A phenylalanine sitting on a strand, two places along from an arginine, is the landmark of this site on the universal stress protein UspA from Micrococcaceae. Helices and a loop, with several acidic side chains among them, surround the strand.

Target sequence: MRIPDKKLRTVVLGYVLSPLGHAALEAAITECARRDAKLLVINSTRADRTVDKNYAFSDDLATLHSILQESGVTYEVRQFVSEQLASDDVIEAADEVDAELIVIGVRRRSPVGKMLMGSDSQRILLQADCNVLAVKA

The binder is a helical miniprotein of 78 residues.

Starting binder sequence: GKEEKIIEIKKQIIENQKKKGKLQIILKKVLAQIKKTPDKNSKLYKKLAKEYRKLQIKISRTNTEIYQLKWELKKALQ

Every structure here is a computer model, and every binding outcome is a prediction drawn from such models, with nothing measured.

At the start, the binder's second helix lies along the target strand that holds R78 and F80. Each mutant is compared with the running best, initially the starting design. Substitutions are always in the binder.

What does T64S do? Binder T64, in the second helix, rests against target H65 and Y75.

Result: The substitution is predicted to impair binding. Serine only grazes target H65 and V77, probably because it lacks the methyl group that helps threonine fill this space.

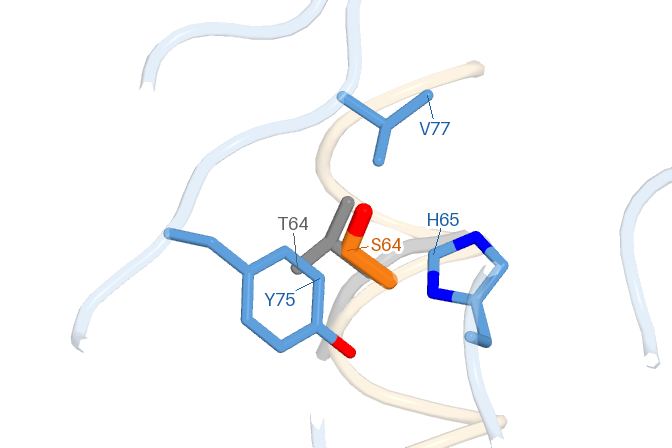
T64S near target H65, Y75 and V77, with the old side chain gray, the new one orange and target residues blue. Each close-up shows one of several predicted models, with close polar atoms joined by dashes; a bond that most other predictions lack is treated as absent in the text.

How does S60N fare? Binder S60 lies against target R78 and hydrogen-bonds to the backbone of Q79.

Result: Predicted binding is impaired. Asparagine keeps both interactions and also presses on target Q79, so no lost contact explains the result. The larger side chain may be awkward this close to the strand.

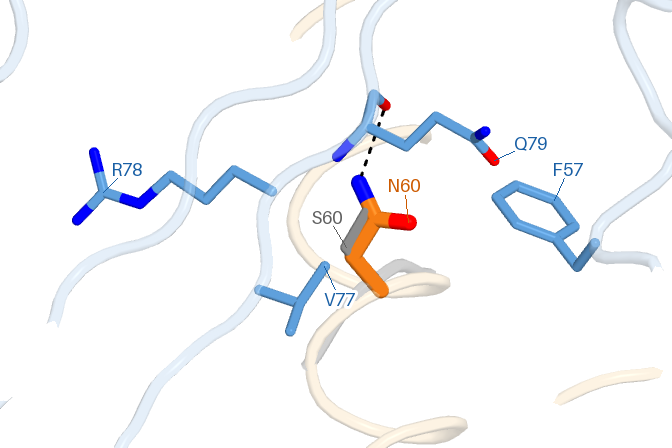
S60N with target V77, R78 and Q79.

What follows from Y52L? Binder Y52, in the second helix, just brushes target V51 and V81.

Result: Binding is predicted to stay about the same, and the mutant is not kept. Leucine makes no lasting contact, which suggests that the tyrosine's light touch contributes little.

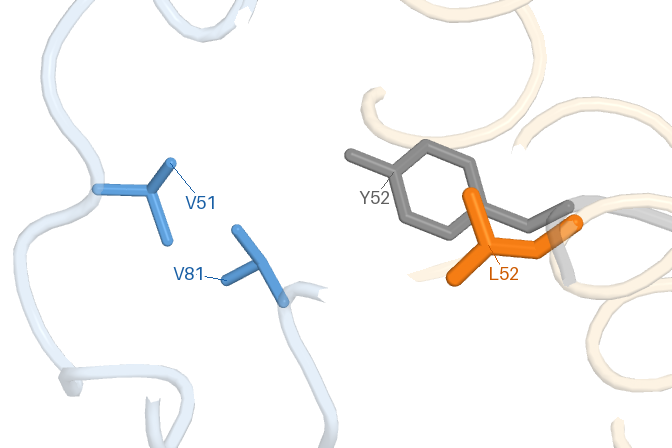
Y52L with target V51 and V81.

What happens with R53F and R61K together? Binder R53 lies on target F80 and forms salt bridges with D89 and E92. Binder R61 pairs with target E76, close to the like charge of R78.

Result: The pair is predicted to impair binding severely, and the model cannot place the binder reliably. Phenylalanine cannot form salt bridges, a plausible cause, but the two effects are not separable.

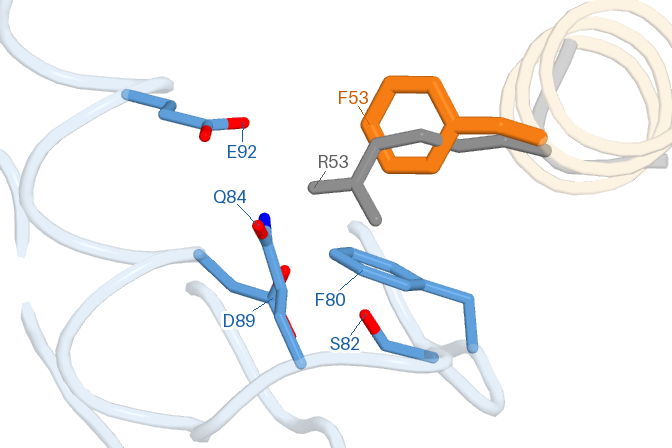
R53F with target F80, D89 and E92.

And R53L combined with Q56S? Binder R53 bridges to target D89 and E92. It shares target F80 with binder Q56, which also hydrogen-bonds to the backbone of V81.

Result: Predicted binding is greatly impaired, with no dependable binding arrangement. Leucine has no charge and serine has little reach, so either could undo the hold around target F80.

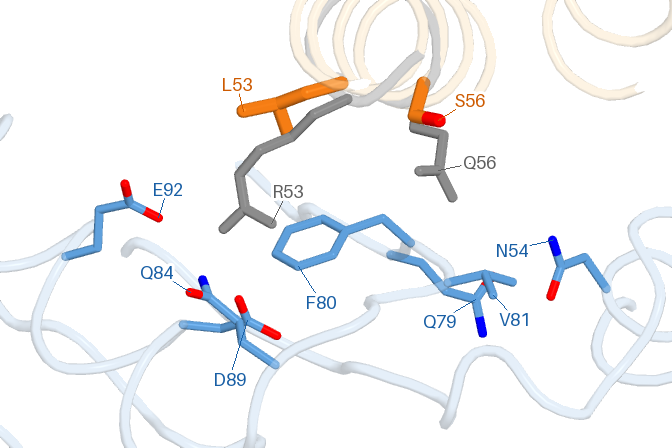
R53L and Q56S laid onto the earlier pose, with target F80, V81, D89 and E92.

What about Y52E with S60A? Binder Y52 skims target V51 and V81, while binder S60 meets target R78 and bonds to the Q79 backbone.

Result: A large impairment of binding is predicted, and the binder's position becomes uncertain. Alanine lacks the hydroxyl for that bond, and glutamate brings negative charge toward an acidic target. Either or both may be responsible.

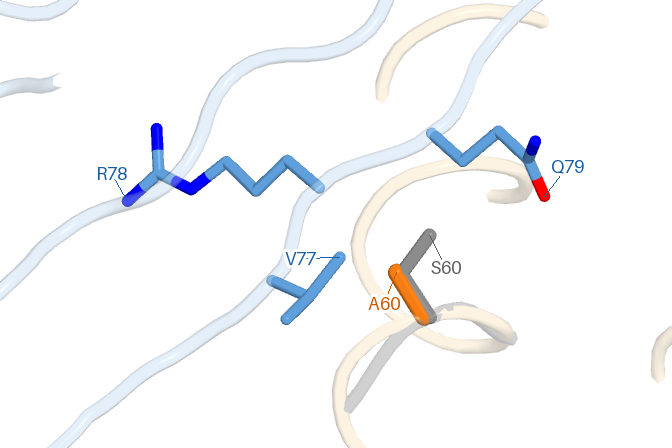
S60A laid onto the earlier pose, with target V77, R78 and Q79.

What is the effect of Q24Y? Binder Q24, in the first helix, has no regular partner on the target.

Result: Predicted binding hardly changes, so the running best stays. Tyrosine reaches target A56, but this peripheral contact seems to add little.

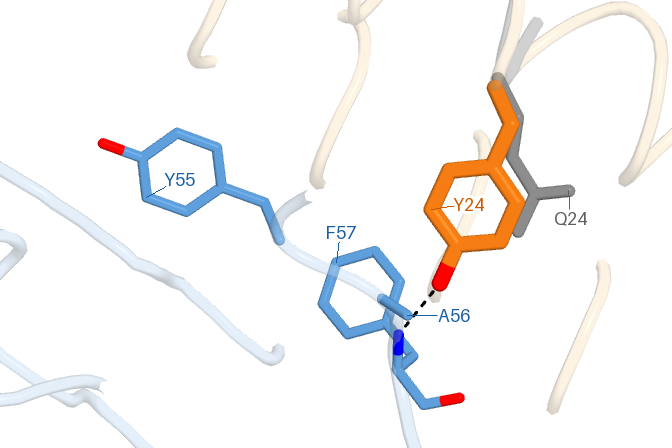
Q24Y with target Y55, A56 and F57.

How do I57Y and R61K fare together? Binder I57 leans on target R78, and binder R61 forms its salt bridge with target E76.

Result: This mutant is predicted to impair binding. Tyrosine covers target R78 and F80, and binder R53 gains a hydrogen bond to target S82, but K61 loses touch with the target. The missing salt bridge may outweigh the gains, though the bulkier tyrosine could also cost something.

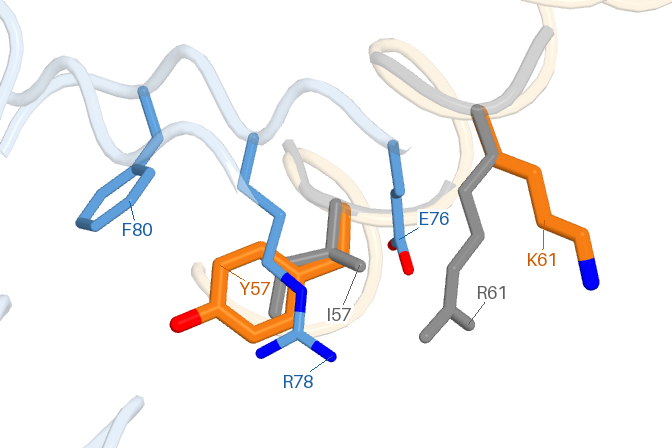
I57Y and R61K with target E76, R78 and F80.

What does E65K do? Binder E65 sits in the second helix without a persistent target contact.

Result: The substitution is predicted to improve binding, and the mutant becomes the running best. Lysine also has no partner, and binder Y67 loses its backbone hydrogen bond to target Q69, so contacts do not explain the gain. A more positive binder may suit the acidic surface at a distance.

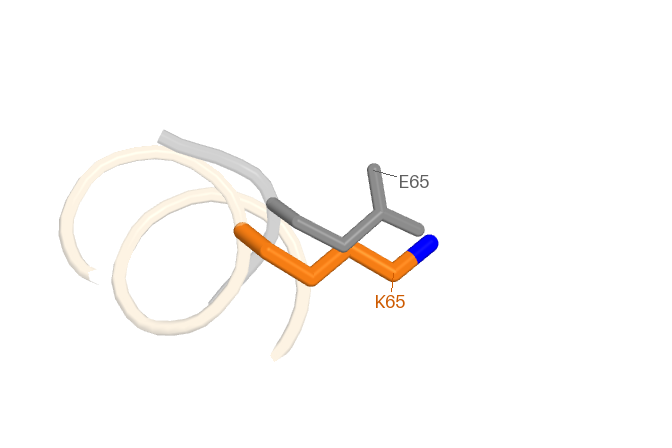
E65K, with no target residue close enough to be drawn.

What comes of Y52R with T64N? Binder Y52 now only grazes target V81, and binder T64 rests on target H65 and Y75.

Result: Predicted binding improves, and both substitutions are carried forward. The pose shifts: R52 settles against target S82, while N64 contacts target V77 and hydrogen-bonds to its backbone. Binder Y67 regains its bond to target Q69 and loses one to the S58 backbone, and binder R53 moves near target R78. An amide is well suited to a strand's exposed backbone, but this mutant alone cannot divide the credit.

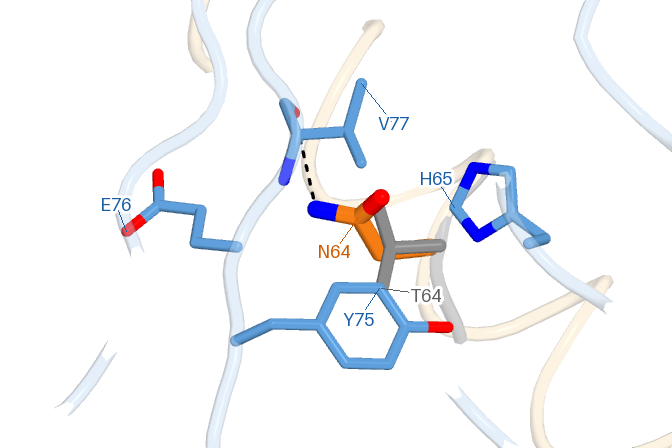
T64N with target H65, Y75, E76 and V77.

What about Q24W with L27M, both in the first helix? In the running best, binder Q24 touches target F57, and binder L27 has no consistent target contact.

Result: The pair is predicted to impair binding heavily. Neither new side chain engages the target, and binder R52 leaves target S82. The substitutions may disturb how the helices sit, though the contacts give no clear cause.

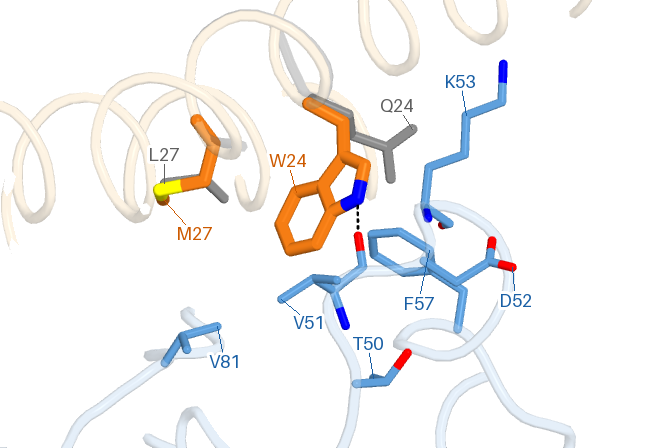
Q24W and L27M with target V51, K53, F57 and V81.

What happens on restoring threonine with N64T? Binder N64 lies against target V77 and bonds to its backbone.

Result: Predicted binding is sharply impaired. Threonine returns to target H65 and Y75, and the pose shifts, breaking the contact of binder R52 with target S82 and the bond of binder Y67 to target Q69. New polar links, from binder Y45 and R52 to target E83 and from binder S60 to the V77 backbone, do not compensate. This single substitution shows that N64 matters alongside R52, probably because its backbone bond fixes the helix along the strand.

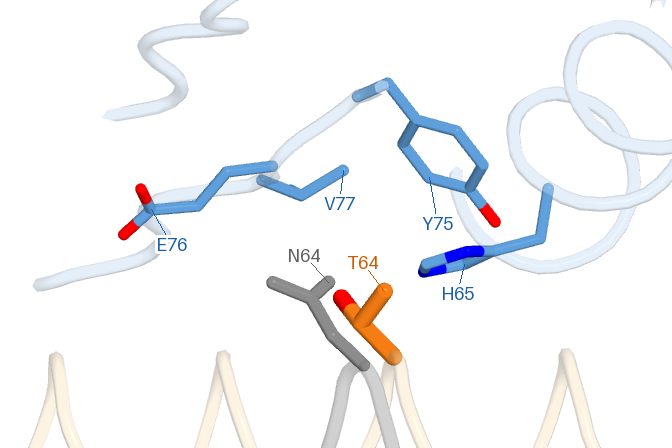
N64T with target H65, Y75, E76 and V77.

How does Q24F fare? Binder Q24 rests on target F57.

Result: The prediction is for essentially unchanged binding, and the mutant is set aside. Phenylalanine meets target Y55, as does binder Q56. As with tyrosine, a ring here appears to offer no net benefit.

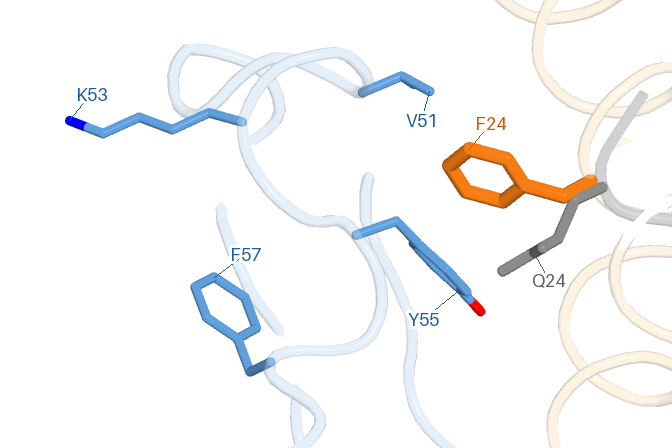
Q24F with target Y55 and F57.

What do S60R and Y67D do together? Binder S60 sits against target R78 and bonds to the Q79 backbone. Binder Y67 covers target A62 and H65, with hydrogen bonds to the A62 backbone and, through its own backbone, to Q69.

Result: Binding is predicted to be severely impaired, and no trustworthy pose emerges. Arginine could crowd the strand and repel target R78, while aspartate removes a broad ring from the target helix. Their shares are unknown.

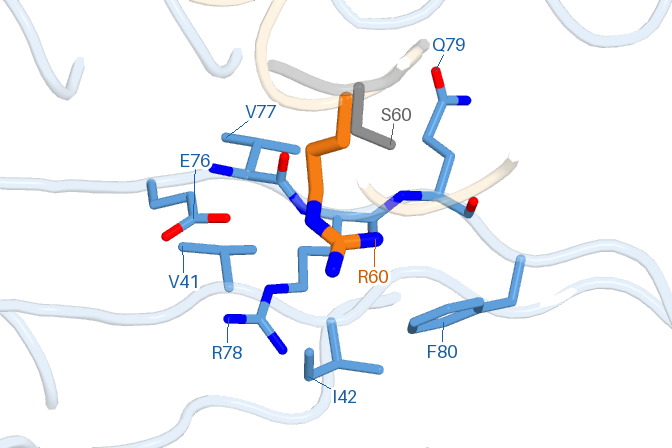
S60R laid onto the earlier pose, with target V77, R78 and Q79.

What follows from L31V? Binder L31, in the first helix, touches target V51 in the starting design but has no stable partner in the running best.

Result: The substitution is predicted to impair binding greatly. Valine makes no contact either, yet binder I57 loses target F80, and binder R52 trades target S82 for a salt bridge with E83. Leucine may support the binder's own fold in a way the shorter, branched valine cannot.

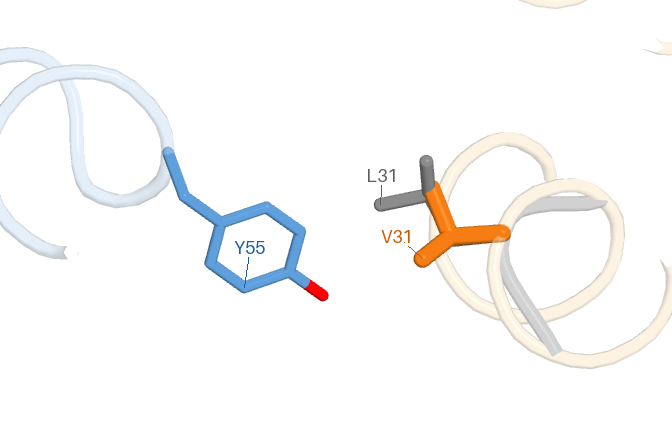
L31V with target Y55, the old binder laid onto the new pose.

And L27V with Y45R? Binder L27 stays clear of the target, while binder Y45, in the second helix, lightly touches E83 in the target loop.

Result: The pair is predicted to improve binding and enters the running best. V27 remains out of contact, but R45 lies against target E83. Binder I34 also reaches E83, binder R52 forms a salt bridge with it, and binder Q56 adds contact with target V81. Positive charge around this acidic loop is a likely benefit, although neither substitution is tested alone.

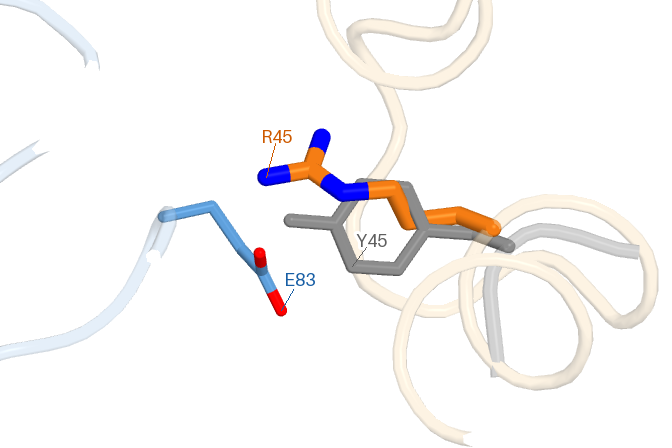
Y45R with target E83.

What is the effect of R53H with R61E? Binder R53 now lies on target F80, near R78, and pairs with E92 and E96. Binder R61 lies against target E76 and pairs with it.

Result: Predicted binding is strongly impaired. Both new residues disengage, and binder R45, R52 and I57 lose their contacts with target E83, S82 and F80, respectively. Histidine is short and mostly neutral, and glutamate would repel target E76, so both anchors probably suffer.

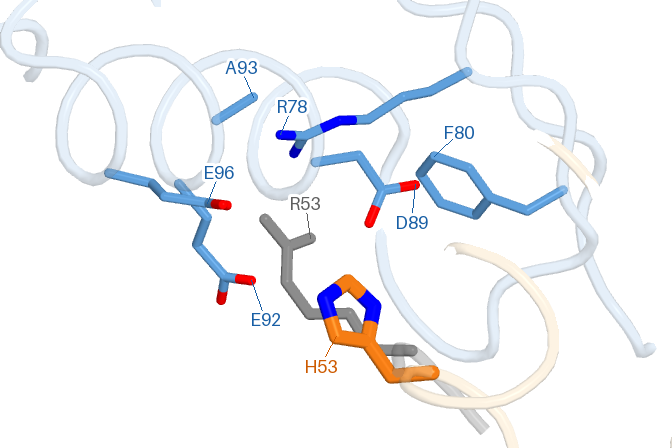
R53H with target R78, F80, E92 and E96.

How do R53K and R61K fare? Binder R53 spans target F80, E92 and E96, and binder R61 holds target E76.

Result: Although charge is preserved, the pair is predicted to impair binding by a wide margin. K53 keeps only the salt bridge to target E92, and K61 scarcely reaches target E76. Arginine's flat, multiply hydrogen-bonding tip seems to matter at one or both positions.

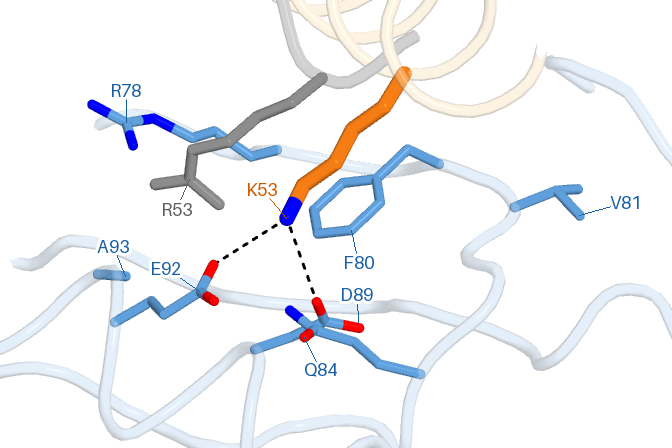
R53K with target R78, F80 and E92.

What does I34G do? Binder I34, in the first helix, rests against target E83.

Result: A large impairment of binding is predicted. Glycine loses that contact, and binder R45 also parts from target E83. Removing the side chain probably leaves the loop unsupported and may loosen the helix.

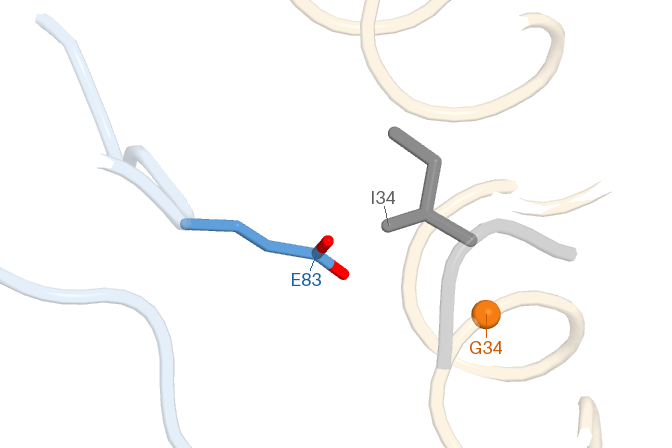
I34G with target E83.

The best design overall carries L27V, Y45R, Y52R, T64N and E65K. Its predicted binding is far better than that of the start, and its interface is modelled with confidence.

Final binder sequence: GKEEKIIEIKKQIIENQKKKGKLQIIVKKVLAQIKKTPDKNSKLRKKLAKERRKLQIKISRTNNKIYQLKWELKKALQ

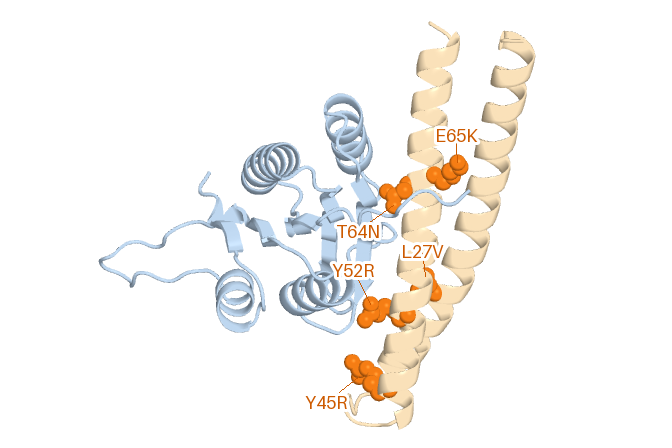
The final complex, with the target pale blue, the binder pale orange and side chains that differ from the start as orange spheres.

The predictions favor a helix laid along the target strand, with polar side chains bonding to its backbone: binder Q56 to V81, the small S60 to Q79, and N64 to V77. Binder I57 covers target R78 and F80, while binder Y67 and W71 lay aromatic rings on the target helix from L61 to E70.

Around this core, the predictions favor arginines facing acidic groups: binder R53 toward target E92 and E96, R61 toward E76, and R45 and R52 toward E83, with I34 alongside. They also favor lysine over glutamate at binder position 65.

The models argue against enlarging binder S60, putting serine or threonine at position 64, or trimming L31 or I34. Replacing R53 or R61, even with lysine, is also disfavored, though these positions change only in double mutants. Tyrosine or phenylalanine at position 24 brings no predicted gain.